User: The target is the lineage-specific thermal regulator protein from Candidatus Bathyarchaeota, possibly just one domain of it.

Target sequence: MRQKLREVQIKFMRGLLDLVVLQFLKVEPMHGYQIITNIRRNFGVYFGPGTIYPLLGALEEKGYIRSRWDLENDRPRKVYSLTPEGQGLLNGTEESLNHICRRLNTIGLNRLYADNHNGVLKSRNQYLKDLKKH

Starting minibinder: SMTKEELIEEIKELLREIRRLKREQFESRSPEERKTPSYKFLMGTMNKIEAGLEEMLEEVESE

This is the structural model for those sequences.
């Protein structure tokens, strides 16, 4: 059943990906690979380029993020940043989503993480909690 | 150490909570607010979570 709990966490995270990406970009502009790495680092789940780059394209098409080429390295890479429209979307949803995450976290969705940290508030949902405190 | 029955109940609790929160978000807003991109984004996010949990519940119950 530990494998199935992991799959529940992945399904939950997949529903949150648009929000999570916007919240990462609220902190600073990022390359696509930084977004993938930050998701894995903060939530312990991997979503690869085949998932993340189409999501970035859709957010850009809707006007919530924009990209530009970063040419300072040998291999040019797109840098994504939050637009004013994306910031407005995030501001209008952040309180409700943090409330949802707190409710779901208290039900035990983040149980595996809590066992490893002995009450430290660095849960895989800590990213959303930290943004709310600001 | 979680049993199949405990996992099923955990998923069902999550579904009840997401459905309650969807209802609260709908009822707390005017018809004009429900047309906003922020509301549509919020409800779309919750709908995706709900659908994923429903799929997972079906998978676990069929095992």
């Amino acid at each position: 059943m530990r494998q199935k709990l992991r799959e529940v966490q992945i399904k939950f995270m997949r529903g949150l990906l648009d929000l999570v990406v916007l919240q990462f970009l609220k902190v600073e502009p990022m390359h696509g690979y930084q977004i993938i790495t930050n998701i894995r680092r903060n939530f312990g789940v991997y979503f690869g380029p085949g998932t993340i780059y189409p999501l970035l394209g859709a957010l850009e098409e809707k006007g919530y993020i924009r990209s530009r080429w970063d040419l300072e390295n040998d291999r040019p890479r797109k840098v994504y940043s939050l637009t004013p429209e994306g910031q407005g979307l995030l501001n209008g949803t952040e309180e409700s989503l943090n409330h949802i995450c707190r409710r779901l976290n208290t039900i035990g969705l983040n149980r595996l993480y809590a066992d490893n940290h002995n009450g430290v508030l660095k849960s895989r949902n800590q990213y959303l909690k930290d943004l709310k405190k600001h | 150490s979680m049993t199949k029955e405990e996992l099923i109940e955990e998923i069902k609790e999550l579904l009840r909570e997401i459905r309650r929160l969807k209802r609260e978000q709908f009822e707390s807003r005017s018809p004009e607010e429900r047309k906003t991109p922020s509301y549509k984004f919020l409800m779309g996010t919750m709908n995706k979570i709900e659908a994923g949990l429903e799929e997972m519940l079906e998978e676990v119950e069929s095992e």

How does this design sit?

Reply: The binder uses its first and third helices. On the first, Leu14 rests against target Leu104 and Glu17 pairs with target Arg103. On the third, Phe41 meets target Asp18 and Leu89, while Ile49 covers target Phe12, Gly15 and Leu16. All structures and binding outcomes here are computed, not measured.

User: What about E55D with S62K, in the third helix?

Reply: Binder Glu55 forms a salt bridge with target Lys11, while Ser62 has no stable contact. The pair is predicted to be tolerated, without gain, so the start remains the working design. The shorter Asp55 only grazes target Val8; new packing in a shifted pose may offset the lost salt bridges.

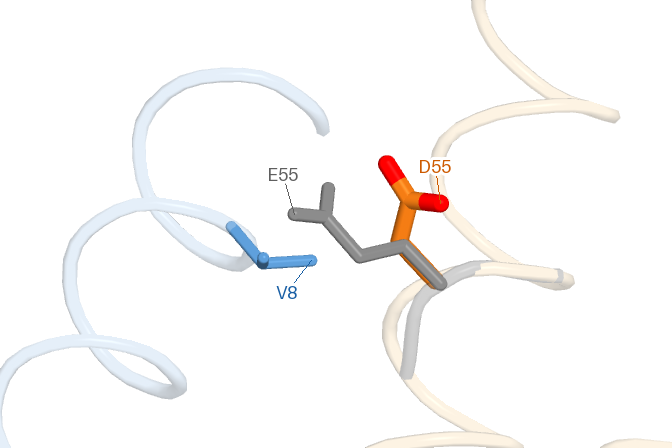
E55D near target Val8, with the old side chain gray, the new one orange and target residues blue. Only one of the repeated predictions is pictured each time, with dashes for its possible hydrogen bonds; the text counts only contacts that most of the models share.

User: And M2Y with S38H?

Reply: Binder loop residue Met2 brushes target Met1, and Ser38 brushes target Gly88 and Leu89. The swaps are predicted to be harmless but are not kept. Tyr2 hydrogen-bonds to the target backbone at Thr106 and Ile107, and His38 meets target Leu89, without evident benefit.

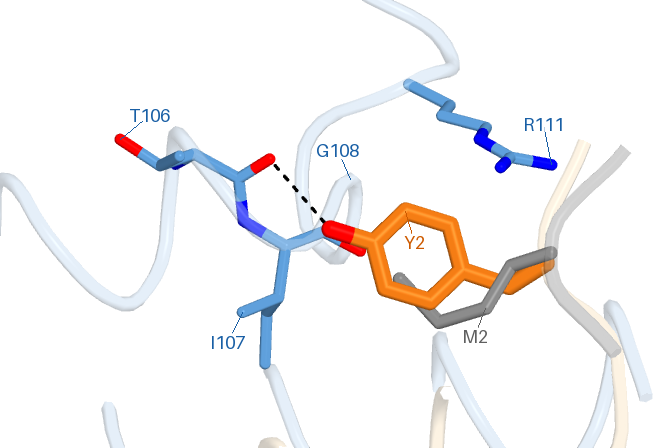
M2Y beside target Thr106, Ile107 and Gly108.

User: What do L21I and M56I do?

Reply: Binder Leu21 skims target Ile100, and Met56 lies against target Glu7 and Val8. Predicted binding is about unchanged, so neither stays. Ile21 meets target Ile100 and Ile56 meets target Val8 and Lys11, probably an even trade of hydrophobic contacts.

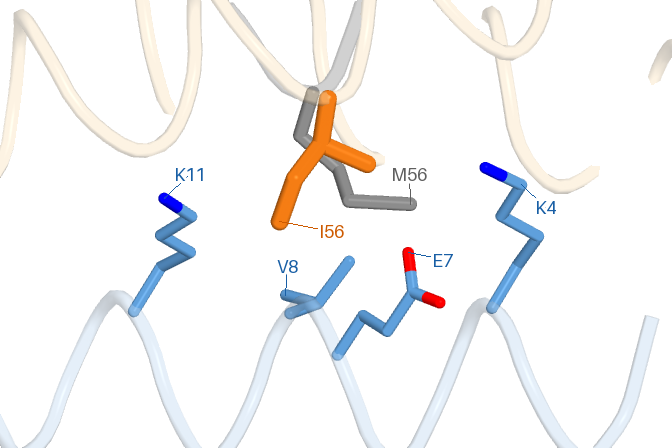
M56I with target Lys4, Glu7, Val8 and Lys11.

User: How about E13A with L21Y?

Reply: In the binder's first helix, Glu13 has no regular partner and Leu21 hardly reaches target Ile100. The calculation is indifferent, and the working design stands. Tyr21 hydrogen-bonds to target Ser96 as the pose shifts; the contacts don't explain why nothing is gained.

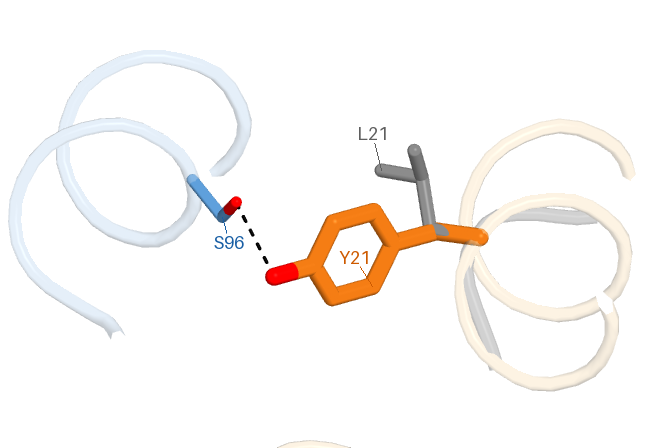
L21Y next to target Ser96.

User: What happens with F41L and G52M?

Reply: Binder Phe41 leans on target Asp18 and Leu89, and Gly52 grazes target Lys11. This variant is a poorer predicted binder and is dropped. It has no reliable placement. Losing the ring or crowding position 52 could be responsible.

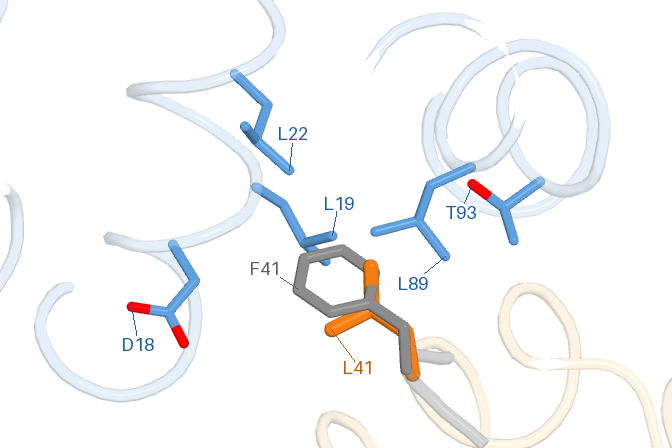
F41L among target Asp18, Leu19, Leu22 and Leu89.

User: And E10D with F41N?

Reply: Binder Glu10 touches target Ile107, and Phe41 touches target Asp18 and Leu89. The pair is predicted to be harmful and is discarded. The pose is uncertain. Small, polar asparagine may be a poor substitute for the ring, though neither swap is isolated.

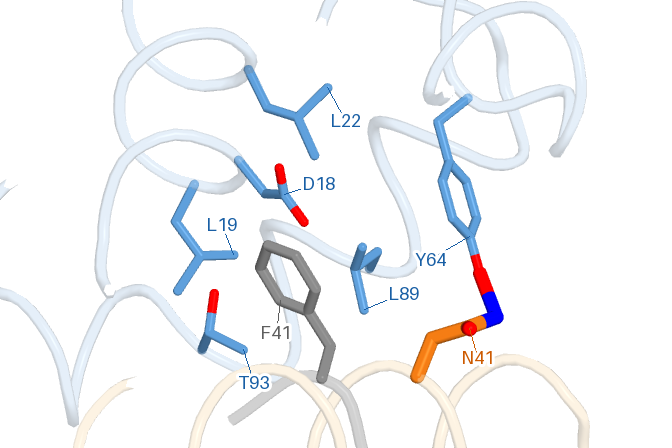
F41N among target Asp18, Leu22, Tyr64 and Leu89.

User: What about T3I, R29I and S38G?

Reply: In the binder's loops, Thr3 skims target Met1 and Arg29 has no lasting contact; Ser38 brushes target Gly88 and Leu89. The set is disfavored by the calculation and left behind. No dependable pose emerges. Glycine might loosen the third helix, but the loop swaps could also matter.

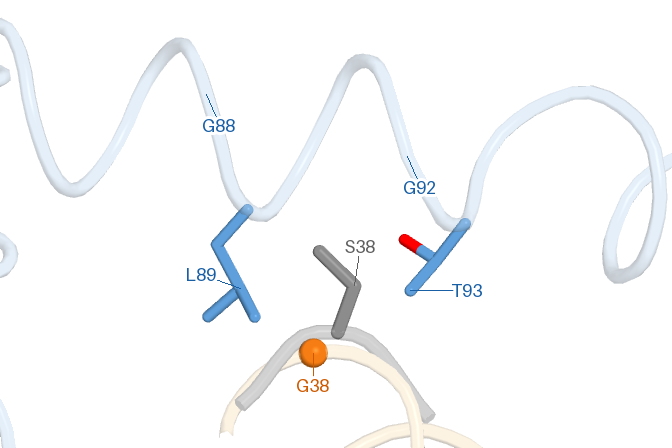
S38G overlaid on the earlier pose, near target Gly88, Leu89 and Gly92.

User: How do E10R, E13I and I49H fare?

Reply: Binder Glu10 meets target Ile107, Glu13 is unengaged, and Ile49 covers target Phe12, Gly15 and Leu16. The swaps are predicted to be damaging and are dropped. The placement is unresolved. Histidine may be too polar for that patch, or Arg10 may repel target Arg103.

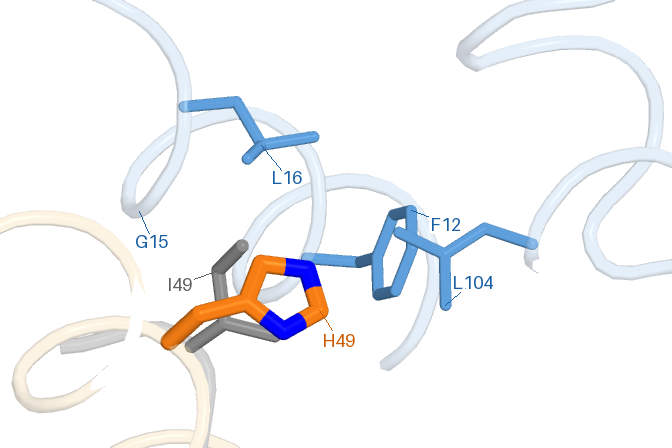
I49H facing target Phe12, Gly15, Leu16 and Leu104.

User: And L42N with I49F?

Reply: Binder Leu42 lightly touches target Thr93 and Leu97, and Ile49 occupies the target's Phe12 patch. The pair is predicted to be tolerated but is not adopted. In a shifted pose, Asn42 hydrogen-bonds to target Ser96, and Phe49 contacts target Phe12, Leu16, Leu97 and Leu104. That greasy patch apparently accepts a larger hydrophobic group.

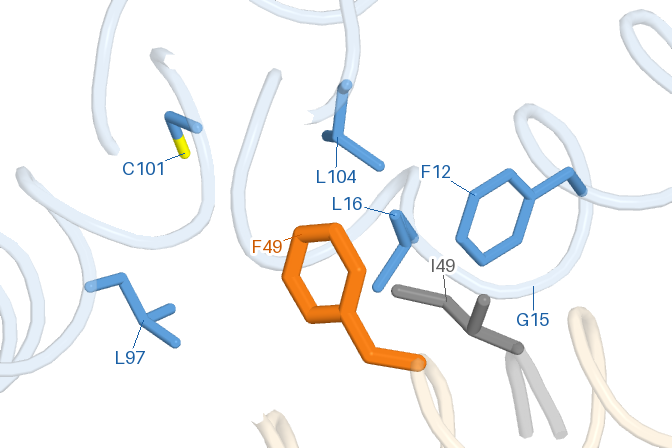
I49F facing target Phe12, Leu16, Leu97 and Leu104.

User: What do M56Y and S62K do?

Reply: Binder Met56 rests on target Glu7 and Val8, while Ser62 lacks a partner. This variant is a better predicted binder and becomes the working design. The pose shifts, and Tyr56 lies along target Lys4, Glu7, Val8 and Lys11, hydrogen-bonding to that Lys4's backbone. Tyrosine probably drives the gain, since Lys62 makes no stable contact and appeared earlier in a neutral variant.

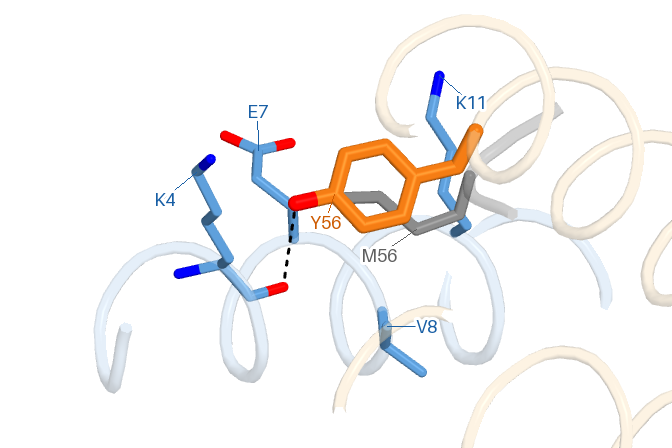
M56Y with target Lys4, Glu7, Val8 and Lys11.

User: What about I18V, S38K and E55D?

Reply: Binder Ile18 now touches target Leu104, Ser38 touches target Gly92, and Glu55 pairs with target Lys11. The set is predicted to be helpful and is carried forward. Val18 meets target Ile100, Lys38 meets target Leu89, and Asp55 keeps the salt bridge while touching target Val8. The binder resettles, pairing its Glu10 and Glu13 with target Arg103. That may explain the gain, but no single swap can be credited.

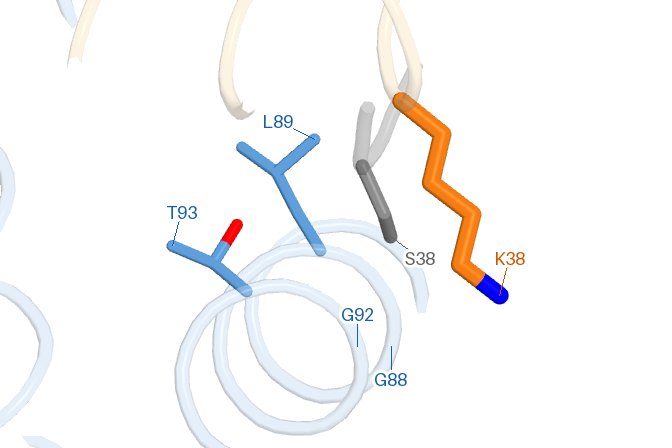
S38K beside target Gly88, Leu89 and Gly92.

User: And V18A with K48G?

Reply: Binder Val18 contacts target Ile100. Binder Lys48 lies over target Gly15 and Leu16, hydrogen-bonds to that glycine's backbone and pairs with target Asp18. The variant is expected to be a far weaker binder and is rejected. It has no trustworthy pose, plausibly because trimming both side chains removes packing and polar anchoring together.

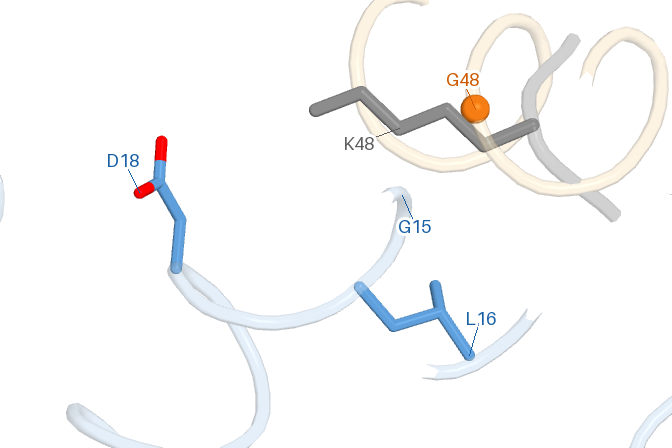
K48G near target Gly15, Leu16 and Asp18.

User: How about E17D with K38V?

Reply: Binder Glu17 forms a salt bridge with target Arg103, and Lys38 rests on target Leu89. The pair is predicted to be very damaging and is dropped. Val38 still reaches target Leu89, but Asp17 only grazes target Arg103, and the shifted binder also loses its Glu10 and Glu13 bridges. Disrupting that charged cluster is a likely cause.

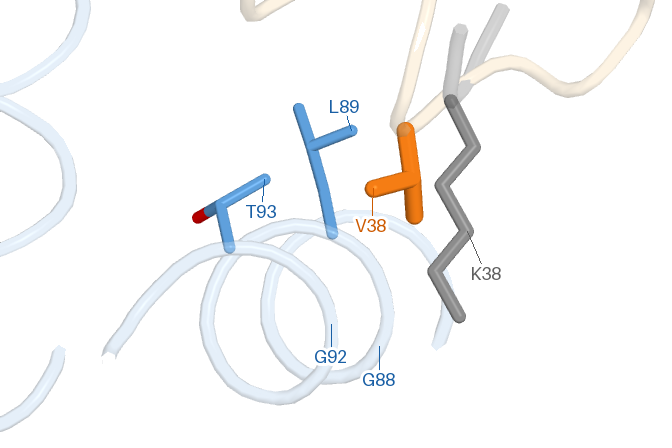
K38V beside target Gly88, Leu89 and Gly92.

User: What happens with L7K and L21K?

Reply: Binder Leu7 sits against target Ile107, while Leu21 skims target Ser96, Leu97 and Ile100. The swaps are predicted to be advantageous and join the working design. Lys7 only brushes target Ile107, but Lys21 lies against target Ser96 and Ile100 and hydrogen-bonds to the serine's backbone. Lysine's long stem and polar tip may suit that spot. Binder Tyr56 also gains a hydrogen bond to the backbone of target Gly108.

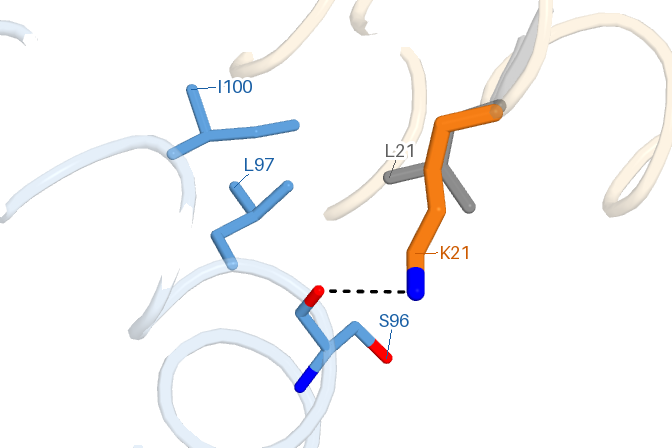
L21K with target Ser96, Leu97 and Ile100.

User: And E13R, I49A and E59A?

Reply: Binder Glu13 grazes target Arg103, Ile49 contacts target Phe12 and Leu104, and Glu59 meets target Leu5. The variant is disfavored by the calculation and set aside. Arg13 brings positive charge near target Arg103, and both alanines scarcely reach the target, so repulsion and lost packing may each contribute.

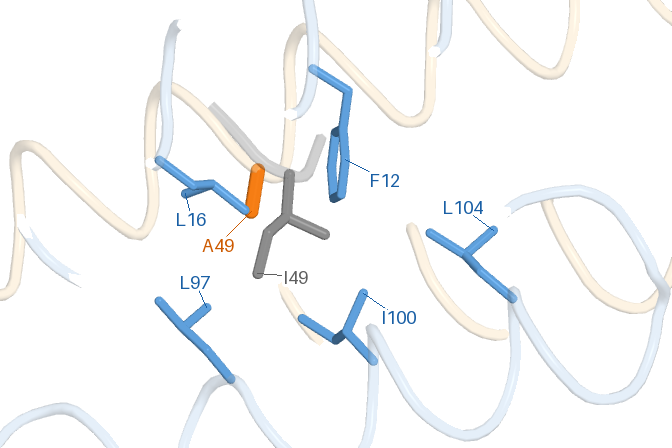
I49A facing target Phe12, Leu97, Ile100 and Leu104.

User: What do E13S and L42K do?

Reply: Binder Glu13 brushes target Arg103, and Leu42 nestles against target Thr93, Ser96 and Leu97. This is a much poorer predicted binder and is not kept. Ser13 still grazes its neighbor, while Lys42 meets target Gly92 and Thr93, and binder Lys21 loses its hydrogen bond. A charged residue probably fits badly where leucine covered target Leu97.

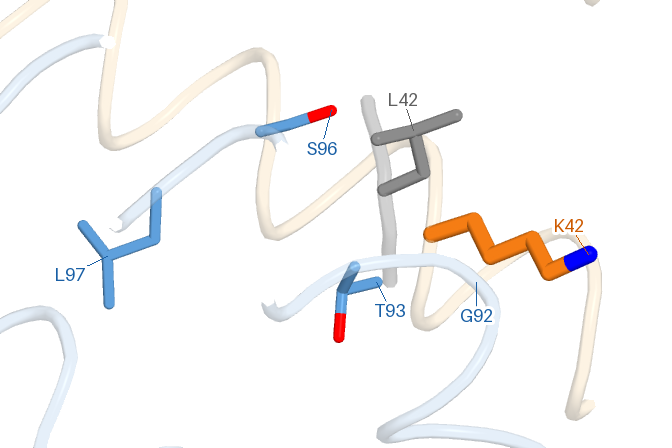
L42K with target Gly92, Thr93, Ser96 and Leu97.

User: What about E13S, F41H and K48Y?

Reply: Binder Glu13 skims target Arg103; Phe41 contacts target Asp18, Leu19, Leu22, Leu89 and Thr93; and Lys48 holds target Gly15, Leu16 and Asp18. The set is predicted to be very harmful and is discarded. No clear pose results. Histidine may suit the leucines poorly, and tyrosine cannot replace the salt bridge, but their effects are not separated.

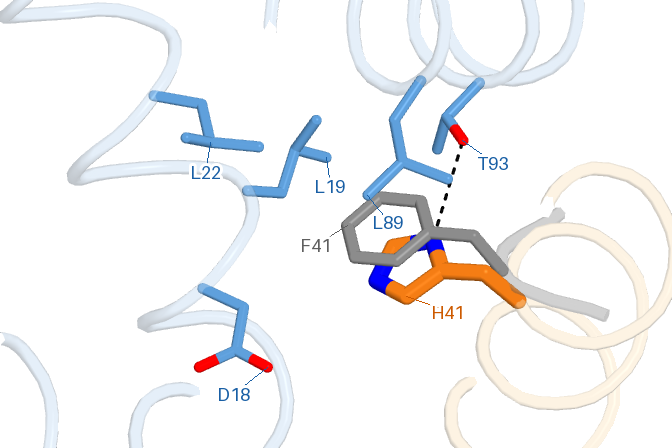
F41H among target Asp18, Leu19, Leu22 and Leu89.

User: Which design is best overall?

Reply: The one carrying L7K, I18V, L21K, S38K, E55D, M56Y and S62K. It is expected to be a far stronger binder than the start, with a confidently modelled interface.

Final sequence: SMTKEEKIEEIKELLREVRRKKREQFESRSPEERKTPKYKFLMGTMNKIEAGLEDYLEEVEKE

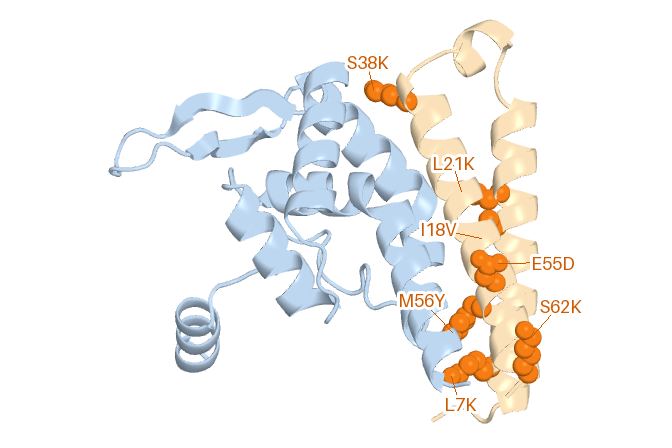
The final complex, with the target pale blue, the binder pale orange and changed side chains as orange spheres.

User: What does this target want from a binder?

Reply: The predictions favor a hydrophobic face on the binder's third helix: phenylalanine at 41 against target Leu19, Leu22 and Leu89, leucine at 42 over target Leu97, and a bulky nonpolar residue at 49 on target Phe12. Tyrosine at 56 adds packing and hydrogen bonds to the target backbone at Ile107 and Gly108. From the first helix, binder Leu14 and Val18 cover target Ile100.

Around that core, they favor binder lysines at 48 for target Asp18 and at 21 for target Ser96, an acid at 55 for target Lys11, and glutamates at 10 and 17 near target Arg103 and Ile100. They disfavor variants that shrink or add polarity at 41 or 49, charge position 42, replace Lys48, or bring arginine near target Arg103. Because those swaps came in groups, each warning remains an inference.